# Designing a minibinder for cytochrome b-c1 complex subunit 7

The target is cytochrome b-c1 complex subunit 7 from Oomycota.

Target sequence: MVLGQIAKLYQKSVAKQLRQLGLRYDDALVETAEVQRAVHWLNRDQSLARTRRLSRAADLSFKRAYLPEEIQNIQEPFNFYLQDKVAEATELADERNKLTKW

Starting binder: SSEKPKALYNNLKENFKEGLEEIIEIEKELEEDDGDDDDDEVEEVIELLEDDVEDFVRNIYIAVEDLLRQ

Co-folded model of the target and the binder:
């Protein structure tokens, strides 16, 4: 019960931080080989949008500013746009490991 | 290294750590002094979250640095 409350509070805090800078959680996934592969599989529009979100967040942080609250409210911090691609890349890597010995 | 990726890194690192500290204080108020076994698990989870935040923020730093460099 207590751990479920911590998870909810953490998700709320993370979402707030991401919305303030216009970021999505998947913008900052650990860059394993599978994540790097998933990023390369993004279509042009998704790739451009990711680039623009990251650049905007850096600019905002440099100026010590946040997005206007109206814009924060329409952000989608938990749009997990990489998850399906990461899962596919992981499955392919696991299949390769089963077929090769190291 | 550019100033903008470092500013983002420091901003996120500081804000996420402040968020975790707030969560810790909220959880202490909710326990009311009788959640001893849960306290150990909660502290262990909080330490894992602190490590995840550090990794998360470092990866944003790297991603943004790469984009701004190229």

All structures and binding effects here are computed, not measured, and may be mistaken.

## Ala7→Ser, Glu41→Asn, Val64→Lys

Which binds more tightly, this mutant or the starting template? The template, by a wide predicted margin. Its Ala7 rests against target Ser61 and Phe62, Val64 meets target Leu54, and Glu41 only grazes the target. Polar replacements may spoil the nonpolar contacts, but the mutant's placement is too uncertain to tell.

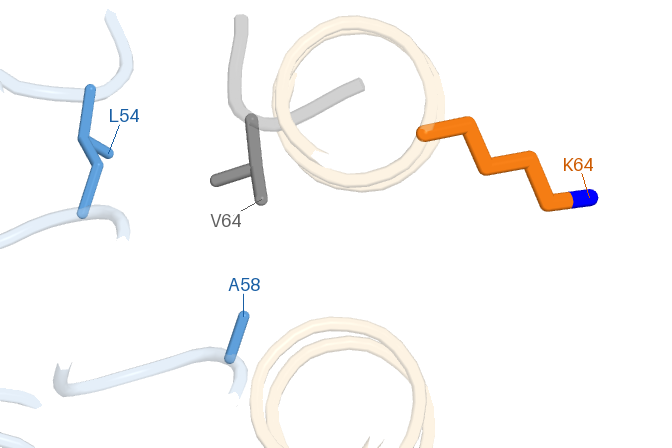
Val64→Lys near target Leu54 and Ala58, with the mutant laid onto the template's pose (old side chain gray, new orange, target blue). Here and below, any dashes link polar atoms that lie close in one sampled model; the text follows the consensus of the predictions, so the two can differ.

## Glu3→Asp, Leu30→Glu, Leu49→Gly

Is binding gained or reduced with these replacements? Reduced, the prediction says. In the template, Glu3 touches target Phe62, Leu30 brushes target Gln5, and Leu49 lies against target Tyr10. Glycine removes that last side chain and may loosen the second helix, though no reliable pose emerges to confirm this.

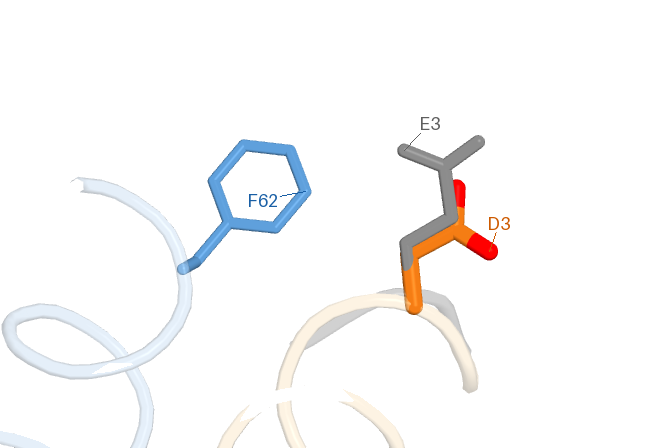
Glu3→Asp beside target Phe62.

## Gly19→Asp, Asp52→His

Would you call this mutant a gain or a loss? Seemingly a large gain in predicted binding. Gly19 hardly reaches the target, whereas Asp19 hydrogen-bonds to target Ser13 and Gln17 and forms a salt bridge with target Lys16. On the second helix, Asp52 has no lasting contact, but His52 hydrogen-bonds to target Tyr10 and Tyr25.

Both replacements give polar target groups a partner, so either could drive the gain. Both enter the template.

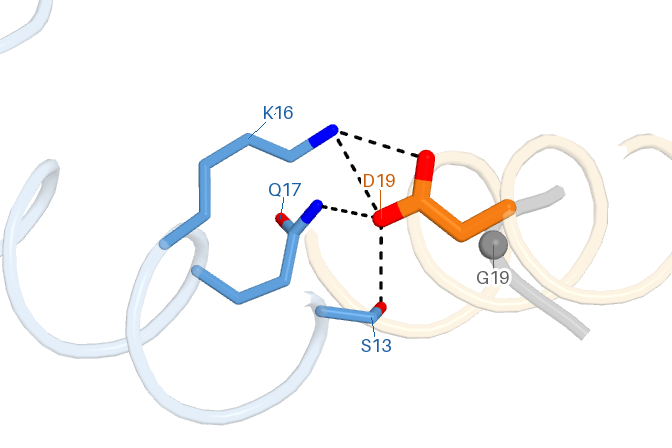
Gly19→Asp with target Ser13, Lys16 and Gln17.

## Glu3→Trp, Ala7→His

In which direction does binding move with this pair? Sharply downward, as modelled. Binder Glu3 and Ala7 both lie against target Phe62. Two bulky rings may crowd that spot, but the mutant cannot be placed with confidence.

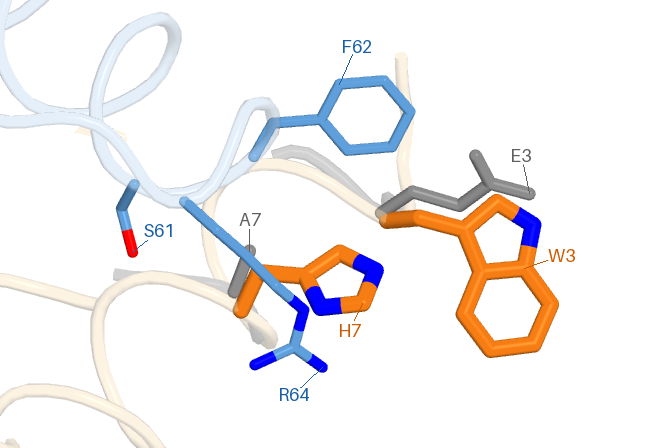
Glu3→Trp and Ala7→His near target Ser61, Phe62 and Arg64.

## Lys4→Ser, Ala7→Trp, Leu67→Asn

Is this mutant a weaker or stronger partner? Much weaker, it appears from the prediction. Ser4 cannot keep the salt bridge from Lys4 to target Asp59. Trp7 trades target Phe62 for Arg64, while binder Leu8 leaves target Ala57 and Ala58. Asn67 gains a hydrogen bond to target Ser55 but loses target Thr51. The first helix seems to shift, and the new contacts apparently fail to compensate.

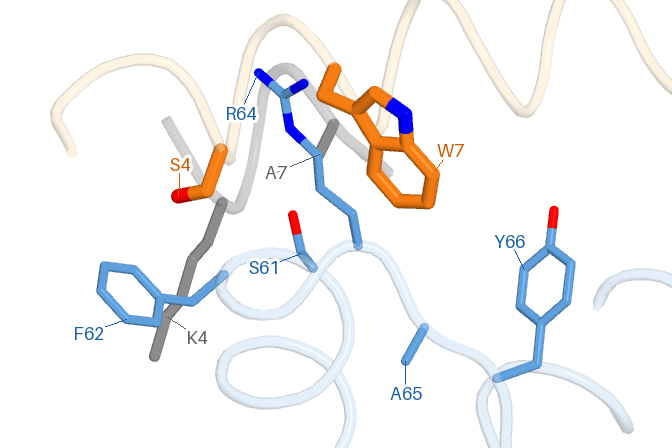
Lys4→Ser and Ala7→Trp near target Ser61, Phe62 and Arg64, with the old binder laid onto the new pose.

## Ala63→Lys

Which holds the target more tightly, the Ala63→Lys mutant or the template? The mutant is predicted to. Ala63 touches only target Leu54. Lysine reaches target Asp27 and Ala28, hydrogen-bonds to the backbone of target Leu29 and forms a salt bridge with target Glu31. A long, positive side chain seems well suited to this acidic stretch, and Lys63 is carried forward.

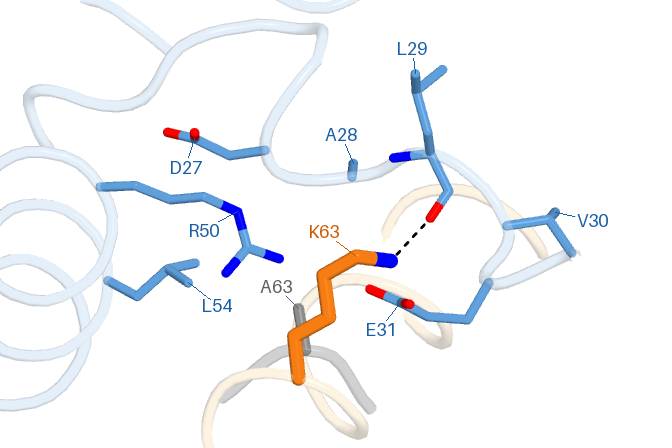
Ala63→Lys near target Asp27, Ala28, Leu29 and Glu31.

## Leu49→Met

Does Leu49→Met raise or lower binding? Neither; predicted binding is essentially unchanged. Methionine keeps leucine's contact with target Tyr10 and adds target Ile6. One sizeable nonpolar side chain apparently serves as well as the other, so the template retains leucine.

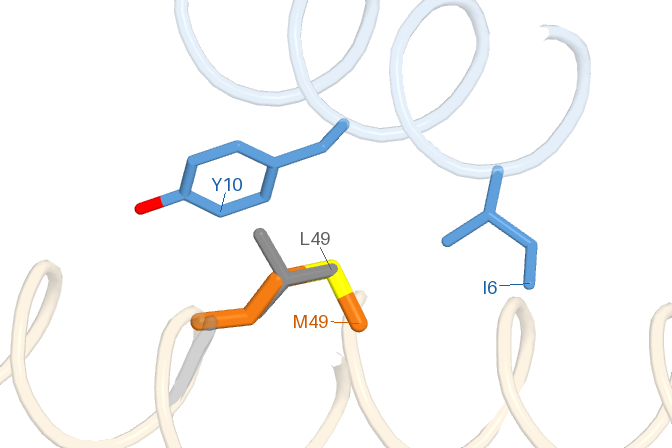
Leu49→Met with target Ile6 and Tyr10.

## Lys4→Tyr, Ile26→Phe

In your view, is this pair a gain or a loss? A heavy loss, by the prediction. Tyr4 still lies against target Ala58, Asp59 and Phe62, but has no charge to pair with Asp59. Phe26, like isoleucine, touches target Leu9. The missing salt bridge is a plausible cause, though the bulkier Phe26 may contribute.

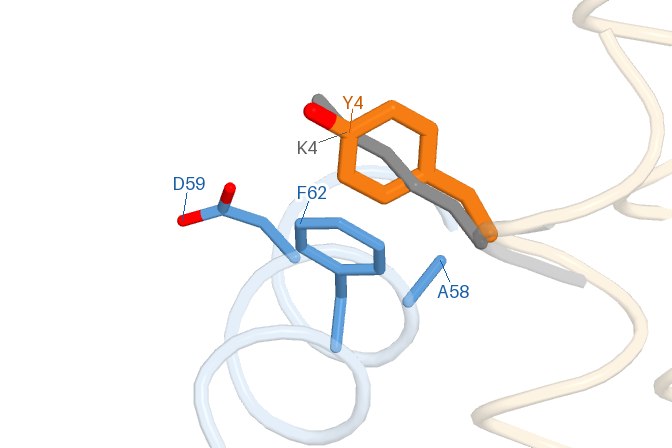
Lys4→Tyr with target Ala58, Asp59 and Phe62.

## Lys4→Phe, Asn59→Asp, Lys63→Arg

Which way do these replacements shift binding? Steeply downward in the model, leaving no trustworthy pose. Phe4 removes the charge facing target Asp59. Binder Asn59 donates a hydrogen bond to the backbone of target Ala28, which aspartate's side chain cannot do, and the replacement brings negative charge toward an acidic region. Arg63 preserves its charge, but its own effect is unknown.

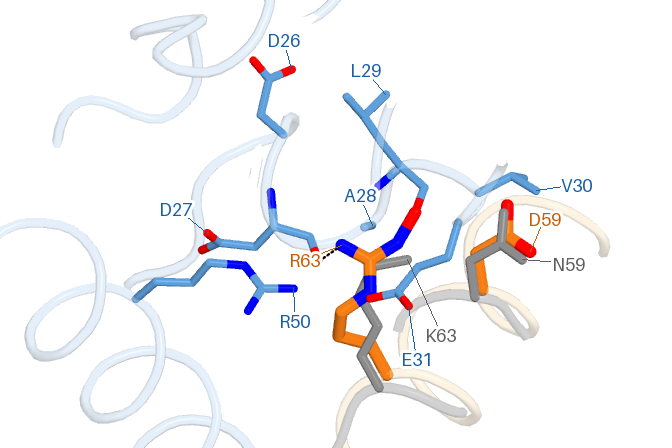
Asn59→Asp and Lys63→Arg near target Asp27, Ala28, Val30 and Glu31.

## Asp19→Glu, Leu20→Val

Does this pair make a weaker or stronger partner? A far weaker one is expected. Glu19 keeps the salt bridge with target Lys16 but loses the hydrogen bonds to target Ser13 and Gln17. The shorter Val20 loses leucine's contact with target Tyr10. Side-chain length may matter at either position, even when the chemistry is conserved.

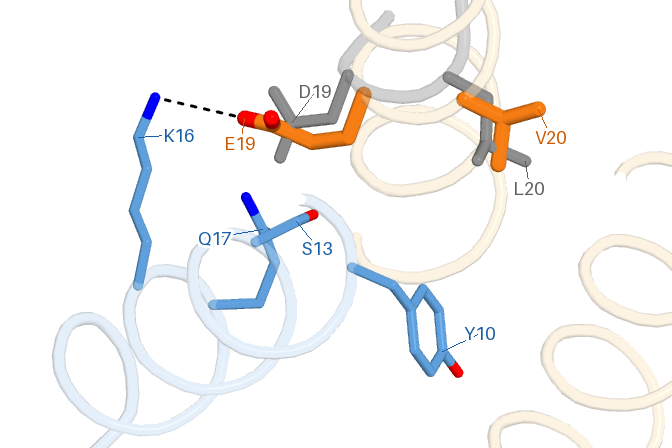
Asp19→Glu and Leu20→Val with target Tyr10, Ser13, Lys16 and Gln17.

## Val57→Ala

Compare the Val57→Ala mutant with the template: which binds better? The template, according to the prediction. Neither side chain keeps contact with the target, so the interface offers no clear explanation. Valine may instead support the packing between the binder's helices.

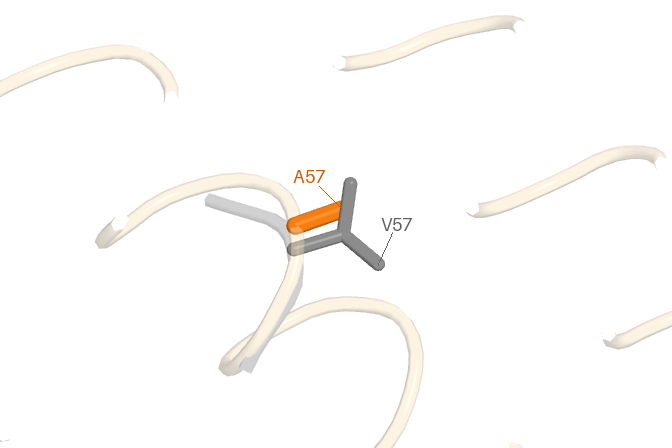
Val57→Ala, with no target residue close enough to draw.

## Lys4→Arg

Is binding gained or reduced with Lys4→Arg? Neither; the computed result is about the same. Arginine preserves the salt bridge with target Asp59 and the contacts with target Ala58 and Phe62. Either long, positive side chain seems adequate, and the template is unchanged.

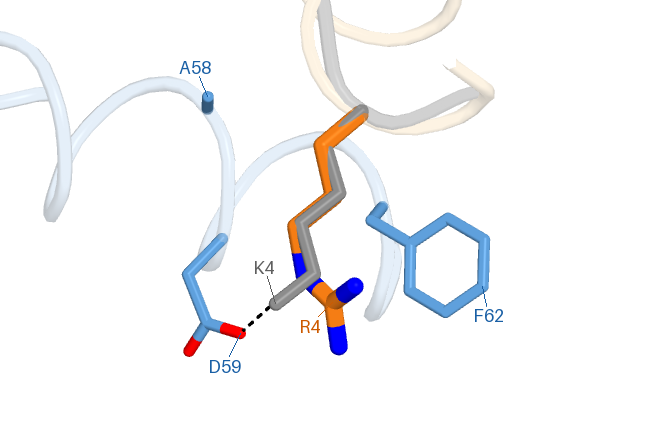
Lys4→Arg with target Ala58, Asp59 and Phe62.

## Ala7→Gln, Leu8→Gly, Phe56→Pro

Would you judge this mutant a gain or a loss? Seemingly a large loss, with no dependable predicted pose. Gln7 adds bulk where alanine meets target Ser61 and Phe62. Gly8 removes the leucine lying against target Ala57, Ala58 and Ser61. Pro56 removes a ring touching target Leu18, Tyr25 and Ala28. Glycine and proline also tend to destabilize helices, so the binder's fold may suffer.

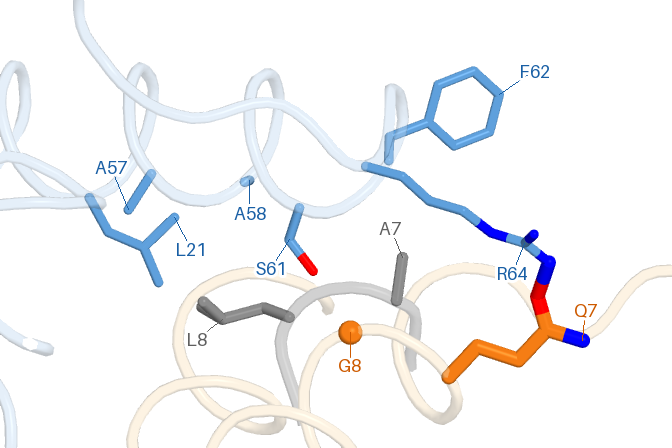
Ala7→Gln and Leu8→Gly near target Ala57, Ala58, Ser61 and Phe62.

## Ala7→Asn, Leu20→Trp, Val45→Met

What direction does binding take here? Strongly downward, the model suggests. Asn7 keeps target Phe62 but loses target Ser61. Trp20, despite its size, only skims target Tyr10, and binder Ile23 loses that ring too. Met45 retains valine's contact with target Leu3. Larger side chains may disturb the fit, though no single culprit is isolated.

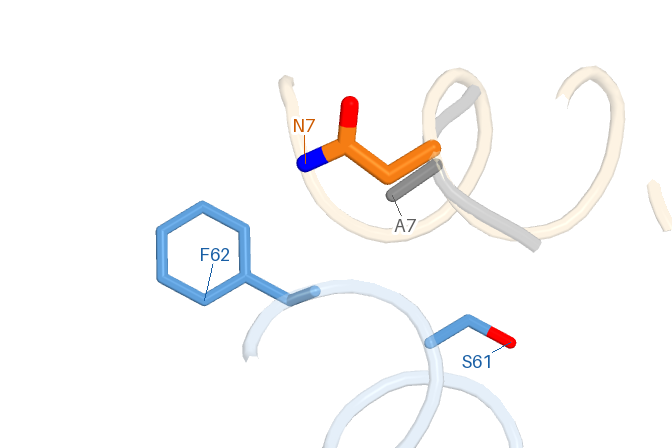
Ala7→Asn with target Ser61 and Phe62.

## Lys4→Arg, Leu49→Met

Do these replacements together make a weaker or stronger partner? Apparently neither, as predicted for each alone. Arg4 maintains the salt bridge with target Asp59, and Met49 touches target Ile6 as well as Tyr10. Combining them reveals no hidden benefit, and the template stands.

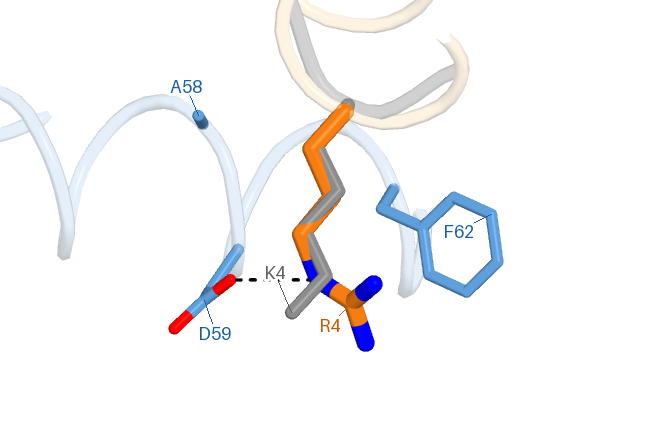
Lys4→Arg beside target Ala58, Asp59 and Phe62.

## Asn15→Thr, Leu49→Met

Which binds more tightly, this mutant or the template? The template is expected to. Asn15 hydrogen-bonds to target Gln17 and Tyr66, while the shorter threonine keeps only the bond to Gln17. Met49 again touches target Ile6 and Tyr10. Since it is neutral alone, the loss probably comes from Thr15.

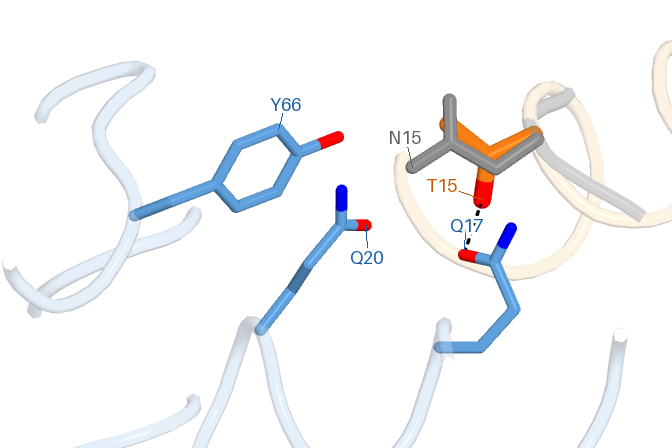
Asn15→Thr with target Gln17, Gln20 and Tyr66.

## Lys4→Arg, Phe56→Met, Asp66→Arg

Is binding gained or reduced with this trio? Gained, in the prediction. Arg4 keeps the salt bridge with target Asp59. Met56 retains target Tyr25 and Ala28, exchanging target Leu18 for Val14. Asp66 has no steady contact, whereas Arg66 forms a salt bridge with target Glu31.

Arg4 is neutral alone, so the benefit probably lies with the flexible Met56, the charge reversal at 66, or both. All three join the template.

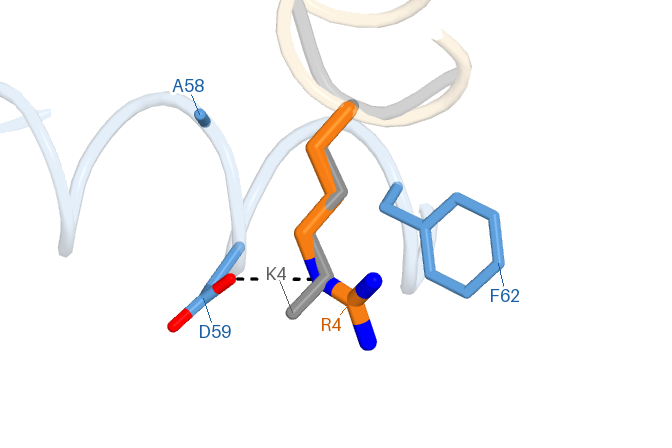
Lys4→Arg near target Ala58, Asp59 and Phe62.

## Leu8→Ala, Asn15→Gly

Is this pair a gain or a loss, would you say? A large predicted loss. Ala8 no longer reaches target Ala57. Gly15 offers only a backbone hydrogen bond to target Gln17 and loses target Tyr66. Binder Arg4 also loses its salt bridge with target Asp59, suggesting that trimming these side chains unseats the first helix.

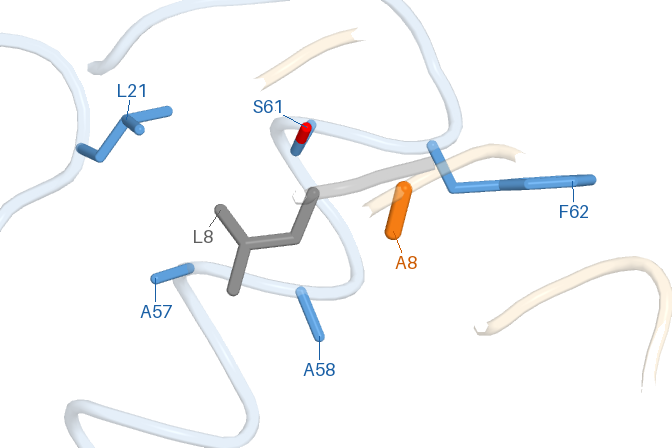
Leu8→Ala near target Ala57, Ala58, Ser61 and Phe62.

## Leu49→Met

On the updated template, which way does Leu49→Met move binding? No clear change is predicted. Methionine again adds target Ile6 to leucine's contact with target Tyr10, without evident benefit. Leucine stays.

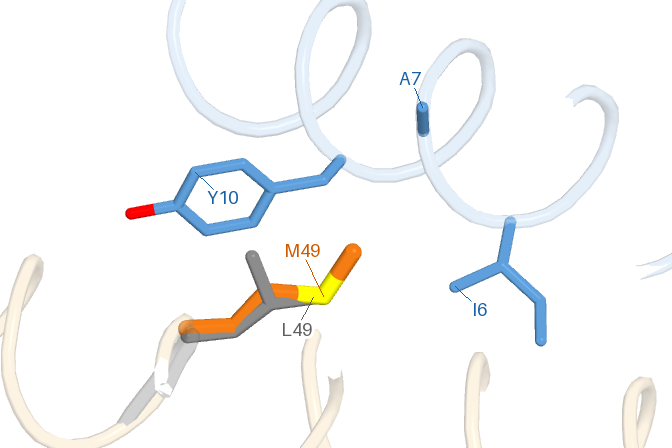
Leu49→Met with target Ile6, Ala7 and Tyr10.

## What the target wants from a binder

The best design carries Lys4→Arg, Gly19→Asp, Asp52→His, Phe56→Met, Ala63→Lys and Asp66→Arg, and is predicted to bind far better than the start.

Final binder: SSERPKALYNNLKENFKEDLEEIIEIEKELEEDDGDDDDDEVEEVIELLEDHVEDMVRNIYIKVERLLRQ

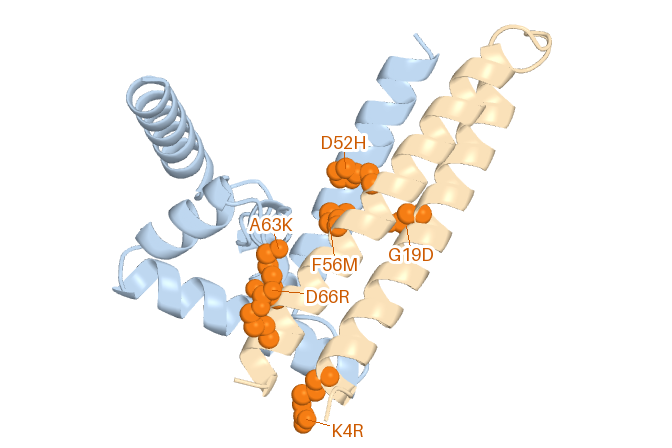
The final complex, target pale blue and binder pale orange, with side chains that differ from the start as orange spheres.

On the binder's first helix, the predictions favor lysine or arginine at 4 for target Asp59, with small Ala7 and nonpolar Leu8 around target Ser61. Asn15 and Asp19 supply polar partners for target Ser13, Lys16, Gln17 and Tyr66, while Leu20 covers target Tyr10.

On the second helix, they favor leucine or methionine at 49, His52 for hydrogen bonds to target Tyr10 and Tyr25, and a sizeable nonpolar residue at 56. Near target Asp27 and Glu31, positive charge is favored, most clearly Lys63 and possibly Arg66.

The predictions argue against shortening Asn15 or Val57. They also discourage removing the charge at 4, enlarging Ala7, shrinking Leu8, resizing Asp19 or Leu20, and putting glycine or proline into the helices, although those warnings rest on mutants with several replacements.